The starting design is a 76-residue helical minibinder that lays its first two helices against a helix and neighbouring strands of a bacterial 2-amino-4-hydroxy-6-hydroxymethyldihydropteridine pyrophosphokinase. All structures and binding effects here come from computation, not from experiment.

Target: MAIAYLGLGTNIGNKRRNMITAAALLAERVGDILALSGFYETEPWGFESENFFLNAAVKLKTSFSPLELLRITQRIEKELGRAEKSSGVYHDRIIDIDILLYEDEVLQIPELTLPHPLMHERKFVMEPLAEIAPFVVHPVLKERIIDLKERL

Starting design: MSKAERELLALIVKMGLKNGVDDEFLIKVFFEARINPDALIKLYNMLDDEDKKEIKEFAESTDDPVVKKILEEINQ

Predicted starting complex, target first:
């Protein structure tokens, strides 16, 4: 069993219900959800308030490898995004699911980079992650999540 | 939680979404079900009869002891 941290993002439709749906599918297909952060708004400055992102972080306990986890999260994204495509509108994904950390693994292959590249530069990732995993150490940067978040 | 417990939780929460149950209550159920089933059973009782039947059929299809205890409480 391994601990993984995922980032969730949604900017289309009923954003809170998209988050709850994604969490339910992750619980069904991946493993135990040990924590879910609050939902954080990242409003684009001033021009399209309806297109803001809602972001969260999830702590998972799973028996799946990093690549198996990636395949499941990608399937969830396609299933949710495919339903919107059926409505006949050009579409972004309803939900983005990113693997941020998987234990202390450092992986760099074409399909997957762990830790997630540039996670430490993104407030919409680091704020929710620091809520649920403040003392986890980034295995490349060798700093705690809370310390990385405070520099943003 | 076992796989059967996670499947039951996911099924009931998805049906709550379909039935227009309040988002904050769904989140509460989702995480409280790890501790005890009271909120999950409350959510089940808010669902329509067709969804209740499907949940019972799922619970009857597994031998998971926790899911069986929940089924017993639902059937009271």
């Amino acid at each position: 069993m391994a601990i993984a941290y995922l980032g969730l993002g949604t900017n289309i439709g009923n954003k809170r219900r998209n988050m709850i749906t994604a969490a339910a599918l992750l619980a069904e297909r991946v493993g135990d959800i040990l924590a879910l952060s609050g939902f954080y708004e990242t409003e684009p400055w001033g021009f399209e308030s309806e297109n803001f992102f809602l972001n969260a972080a999830v702590k998972l306990k799973t028996s799946f490898s990093p690549l198996e986890l990636l395949r499941i999260t990608q399937r969830i994204e396609k299933e949710l995004g495919r339903a919107e495509k059926s409505s006949g509108v050009y579409h972004d994904r309803i939900i983005d699911i990113d693997i941020l950390l998987y234990e202390d693994e450092v992986l760099q292959i074409p399909e997957l980079t762990l830790p997630h590249p540039l996670m430490h530069e993104r407030k919409f990732v680091m704020e929710p992650l620091a809520e649920i995993a403040p003392f986890v150490v980034h295995p490349v940067l060798k700093e705690r999540i809370i310390d990385l978040k405070e520099r943003l | 939680m076992s796989k059967a417990e996670r499947e039951l939780l996911a099924l009931i929460v998805k049906m709550g979404l379909k039935n227009g149950v309040d988002d904050e209550f769904l989140i509460k159920v989702f995480f409280e079900a790890r501790i005890n089933p009271d909120a999950l059973i409350k959510l089940y009782n808010m669902l329509d009869d067709e969804d209740k039947k499907e949940i019972k059929e799922f619970a009857e299809s597994t031998d998971d002891p926790v899911v069986k205890k929940i089924l017993e409480e639902i059937n009271q």

On the binder's first helix, R6 hydrogen-bonds to the backbone of target A27, A10 lies against target A24 and E28, and K14 forms a salt bridge with E28. Binder L17, L26 and I27 gather around target I20, while binder F30 and F31 reach toward the strand carrying target I33. Each variant is compared with its parent, the best design so far.

## Variant 1: A10R and L17F

Does this variant outperform the starting design? No, it is predicted to do far worse. Binder A10 sits against target A24 and E28, and binder L17 against target R17, I20 and T21. With both enlarged, no reliable binding arrangement emerges. Crowding is plausible at either site.

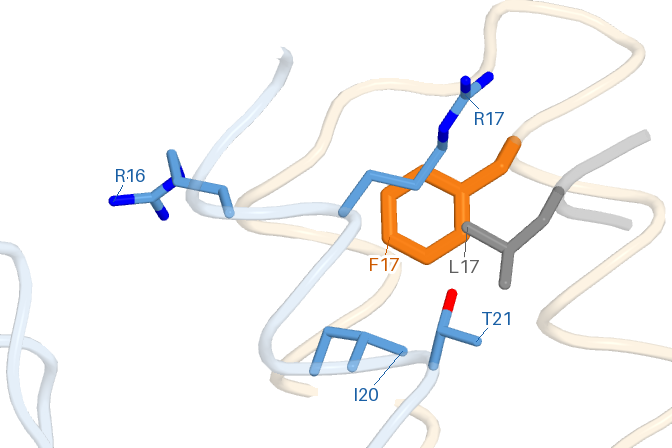
L17F beside target R16, R17, I20 and T21, with the old side chain gray, the new one orange and the target's residues blue. Each close-up shows one of several predicted models, with close polar atoms joined by dashes; only those that persist from model to model count as bonds in the text.

## Variant 2: R34K and E73K

Would I regret ordering this pair? No, predicted binding improves. Binder position 34, on the second helix, only grazes target I33 and L34 as either arginine or lysine. Position 73, on the fifth helix, stays clear of the target. The contacts do not explain the gain, but both substitutions carry forward.

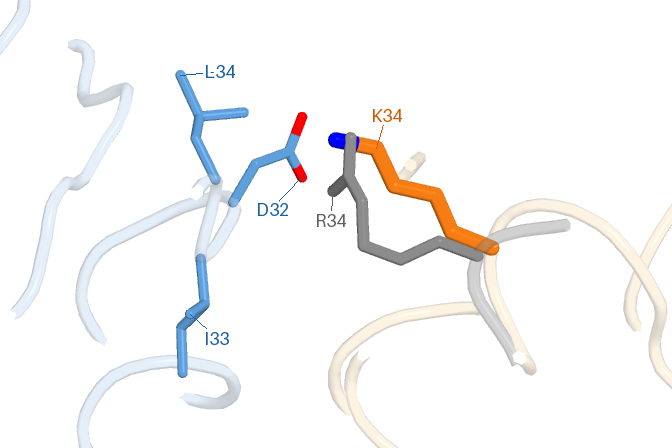
R34K near target D32, I33 and L34.

## Variant 3: A10K and E24D

How do these substitutions affect the binder? It is expected to fall far below the parent. The model cannot place it with confidence. Lysine may be too long for the alanine's space by target A24 and E28, and shortening binder E24 may break its salt bridge with target R16.

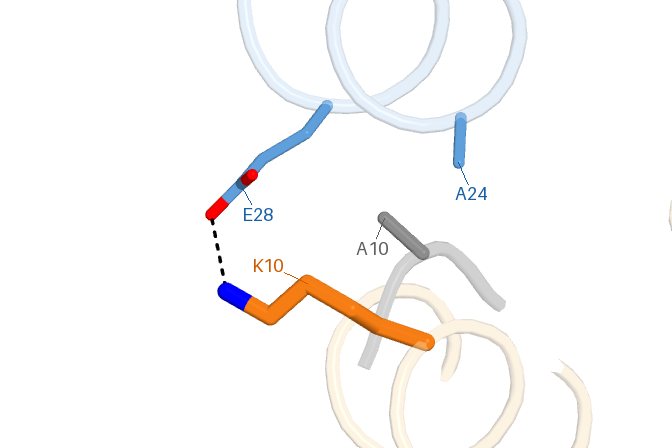
A10K beside target A24 and E28.

## Variant 4: K14N and L26I

How does this variant fare against the target? Far worse, by prediction. Neutral, shorter N14 loses the salt bridge to target E28, and I26, branching nearer its backbone, only brushes target I20 where leucine rested firmly. Either loss could outweigh the contact that binder F30 gains with target A27.

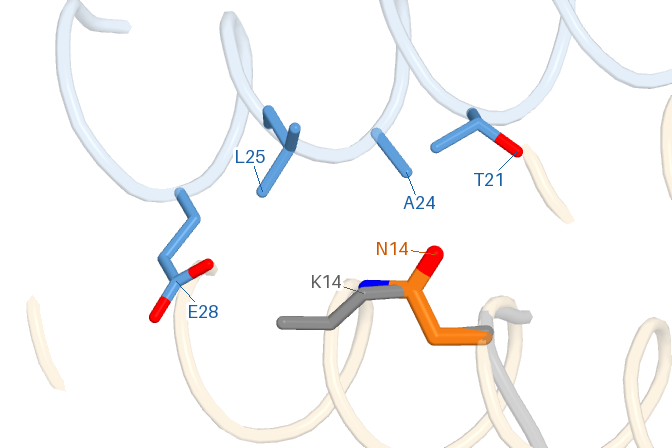
K14N among target T21, A24, L25 and E28.

## Variant 5: L17F and F31Y

Is it fair to say this pair beats the parent? No, its computed binding is far poorer. The parent's L17 nestles among target R17, I20 and T21, and its F31 meets target A35 and L36, but the variant finds no dependable fit. This second loss involving L17F hints that the ring is too bulky, though tyrosine's added hydroxyl could also matter.

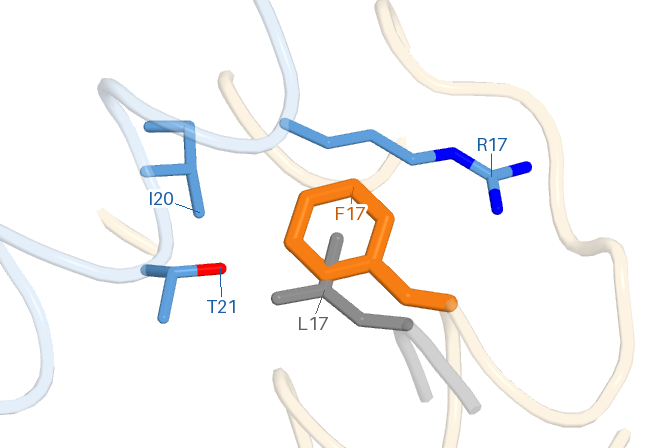
L17F beside target R17, I20 and T21.

## Variant 6: E7M and L26M

Would ordering this variant be a mistake? Probably, as predicted binding gets worse. Binder position 7 still just skims target E28, M26 keeps leucine's contact with target I20, and binder K14 gains target L25. These contacts offer no clear cause for the decline.

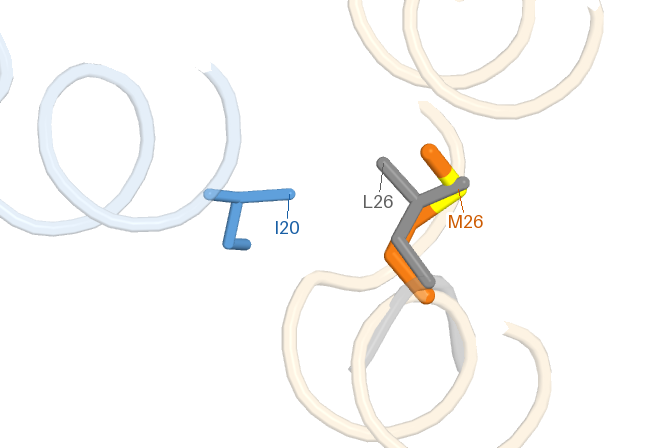
L26M next to target I20.

## Variant 7: E7W and A10F

What effect do these substitutions have? The variant is predicted to underperform by a wide margin. Two aromatic rings replace binder residues facing target E28, and no trustworthy complex results. As with arginine and lysine, the likely problem at position 10 is size, although W7 may contribute.

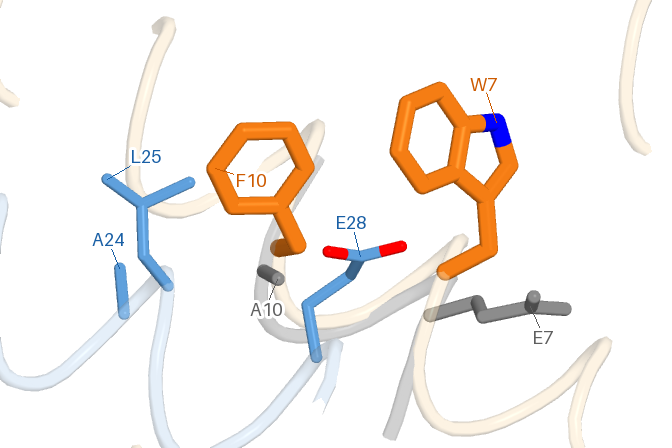
A10F and E7W near target A24, L25 and E28.

## Variant 8: E7P and V21I

How does this variant fare? Much worse in the model. Binder E7 hardly meets target E28, and loop residue V21 hydrogen-bonds to target R17 through its backbone. After substitution, the binder's placement is uncertain. Proline may strain the first helix, or isoleucine may disturb the loop.

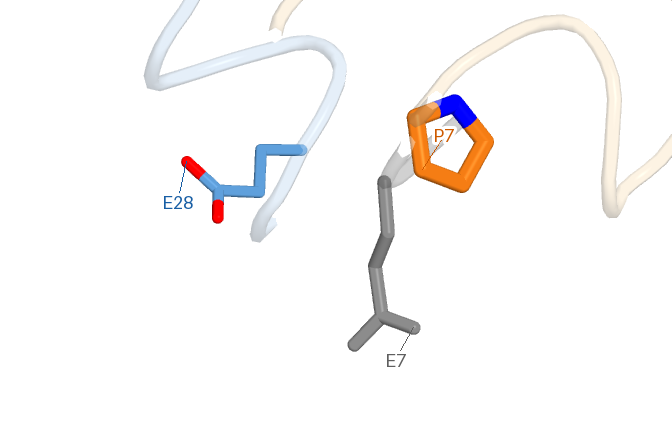
E7P near target E28.

## Variant 9: I27M and F30L

Does this pair outperform the parent? Yes, it is predicted to bind better. On the second helix, M27 keeps target I20 and F39 and adds L36, while the smaller L30 keeps target A23 and A24 but releases I33.

Other contacts shift too. Binder V13 meets target A24, binder K34 forms a salt bridge with target D32, and binder F31 trades target L36 for L34. Binder E24 loses its salt bridge with target R16. Flexible nonpolar side chains may let the helices settle more closely, though neither substitution is tested alone. Both carry forward.

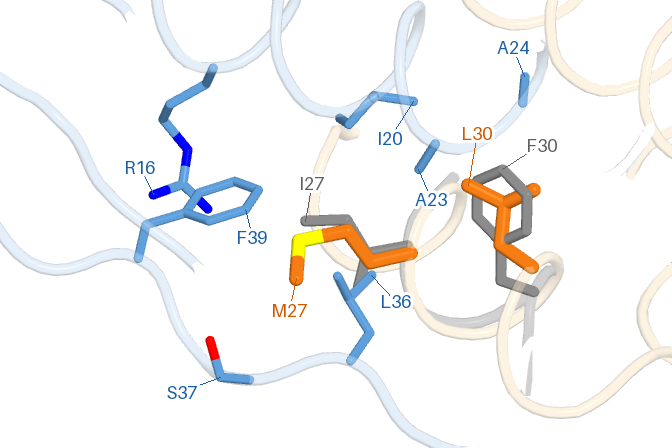
F30L and I27M facing target R16, I20, A23, A24, L36, S37 and F39.

## Variant 10: L17T and E24S

Is this an order I would regret? Probably, since predicted binding drops sharply. Binder T17 keeps the backbone hydrogen bond to target R17 but no longer reaches T21. Binder S24 gives up a faint contact with target R16, and neighbouring D23 loses its salt bridge to that arginine. Threonine may underfill the space that phenylalanine seems to overfill.

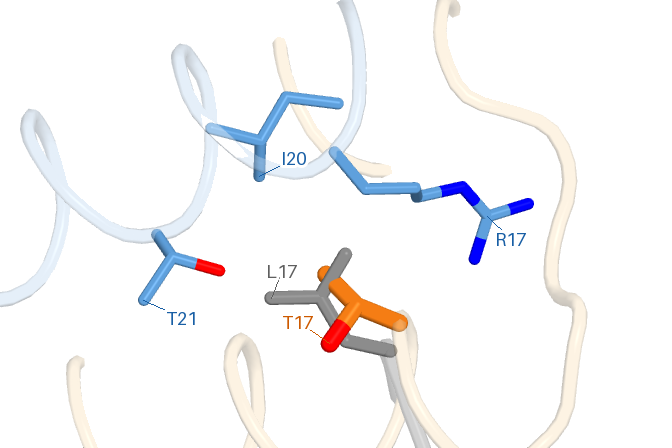
L17T beside target R17, I20 and T21.

## Variant 11: M1E and L9S

How do these changes affect binding? They are expected to weaken it greatly. Binder M1 makes a backbone hydrogen bond to target D32, whereas E1 brings a negative charge close to that aspartate, probably repelling it. Binder S9 loses a light touch on target A27. The binder's K34 salt bridge and V13 contact also disappear.

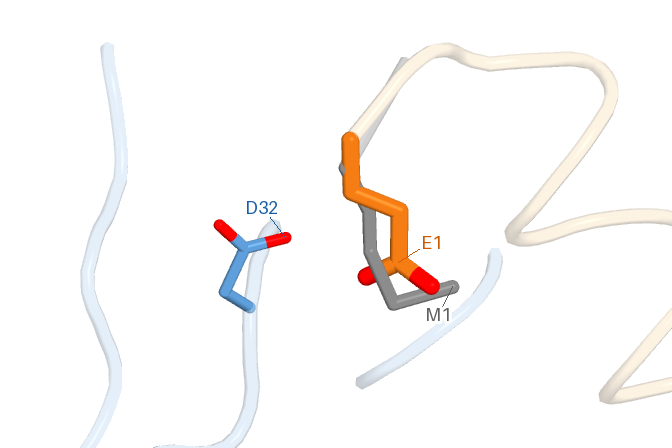
M1E next to target D32.

## Variant 12: E7P and L26V

How does this variant compare with the parent? It fares far worse in the prediction. Binder P7 rests on target E28, but the shorter V26 scarcely reaches target I20. Binder R6 loses its hydrogen bond to the backbone of target A27 while gaining contact with E28 and a salt bridge with D32, and binder F31 leaves target L34. Thinner cover over I20 and a strained helix are both plausible causes.

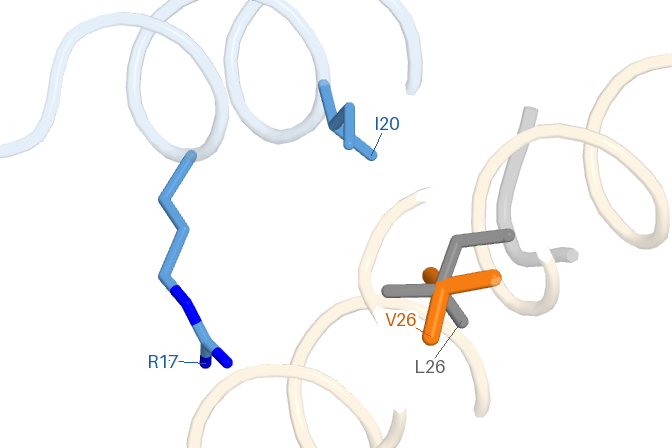
L26V near target R17 and I20.

## Variant 13: K14L and L26F

Is it correct that this variant surpasses the parent? No, it is predicted to fall far short. No convincing complex forms. Leucine cannot supply binder K14's salt bridge to target E28, and a ring at position 26 may fit poorly against target I20.

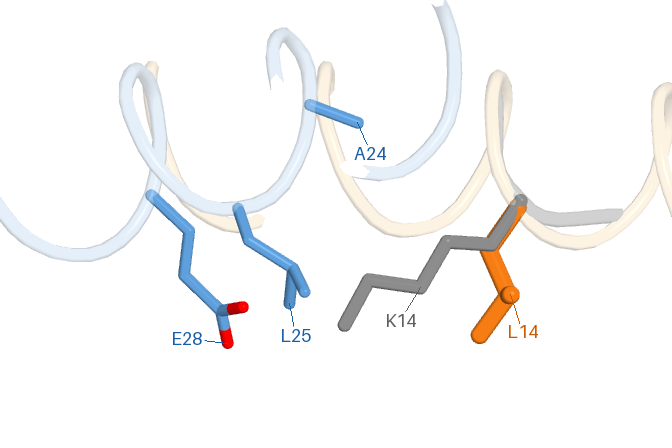
K14L, with the variant laid onto the parent's pose, near target A24, L25 and E28.

## Variant 14: A10S and F31V

Would I be sorry to order this pair? No, computed binding improves. Binder S10 keeps alanine's contact with target E28 and adds hydrogen bonds to E28 and the backbone of A24. Serine appears small enough to fit where larger residues do not, while offering a useful hydroxyl.

Binder V31 retains target A35 and lets go of L34. Binder R6 gains a hydrogen bond to the backbone of target E28, and binder K14 meets target L25. The credit cannot be divided between the substitutions, and both carry forward.

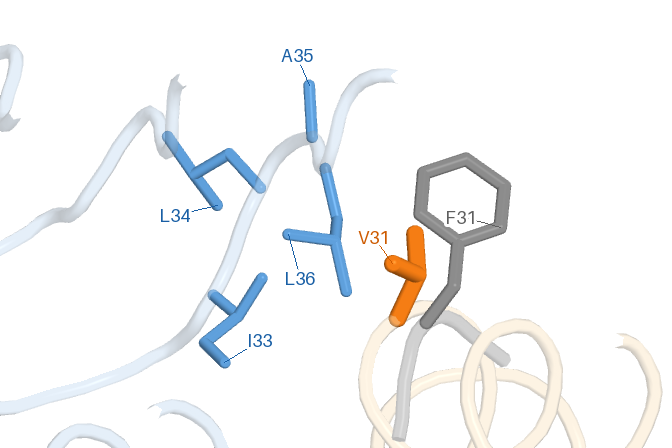
F31V facing target I33, L34, A35 and L36.

## Variant 15: E7Q and D23E

What do these substitutions do to binding? The variant is predicted to roughly match the parent, which stays. Binder Q7 removes a negative charge near target E28, with no evident net benefit. Binder E23 keeps aspartate's salt bridge to target R16 and contact with I20, and also lies along R16.

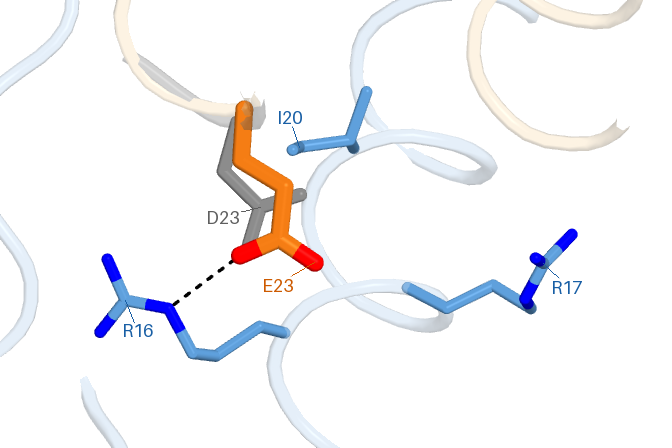
D23E near target R16, R17 and I20.

## Variant 16: D23E and E72K

Briefly, how does this pair fare? About equally, according to the model, so the parent stays. Binder E23 again preserves the salt bridge to target R16, and position 72, on the fifth helix, makes no lasting target contact. Binder K34 is no longer close to the like-charged target K61, without apparent advantage.

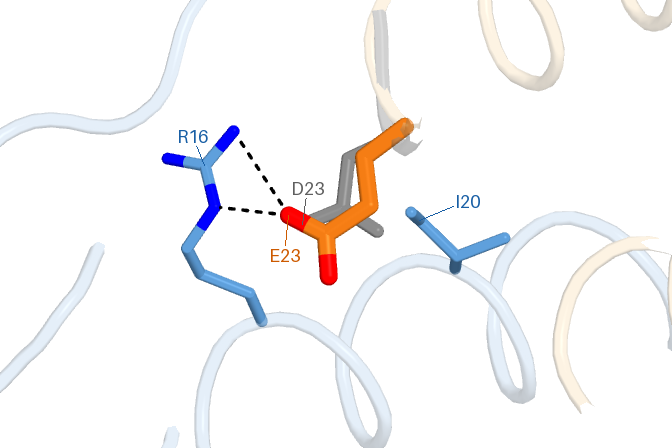
D23E beside target R16 and I20.

## The resulting design

The best design is variant 14, which carries A10S, I27M, F30L, F31V, R34K and E73K. It is predicted to bind far better than the starting design, with a confidently modelled interface.

Final sequence: MSKAERELLSLIVKMGLKNGVDDEFLMKVLVEAKINPDALIKLYNMLDDEDKKEIKEFAESTDDPVVKKILEKINQ

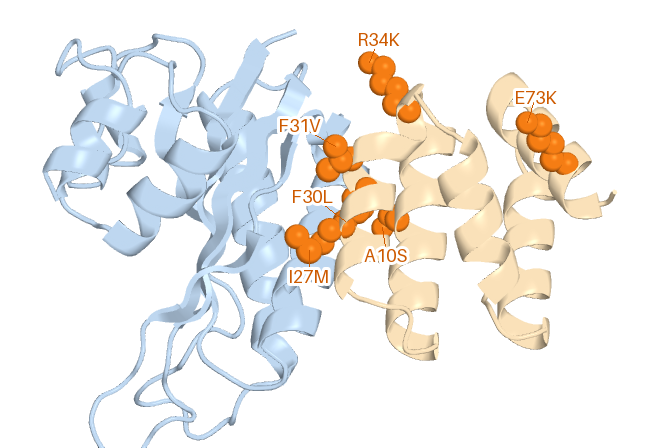
The whole final complex, with the target pale blue, the binder pale orange and side chains that differ from the start as orange spheres.

## What this target wants

The predictions favor a nonpolar cluster around target I20, with leucine at binder positions 17 and 26 and methionine at 27. Moderately sized L30 and V31 cover target A23, A24 and A35 without needing aromatic rings.

Along the first helix, they favor hydrogen bonding and positive charge toward target A24, A27 and E28, supplied by binder R6, a small S10 and K14. At the edges, either aspartate or glutamate at binder position 23 pairs with target R16, and binder K34 pairs with target D32.

The predictions disfavor bulk at binder position 10, proline at 7, an acid at 1, and replacement of K14, L17 or L26. Because every variant changes two residues, these preferences are inferences, best supported where a position recurs with different partners.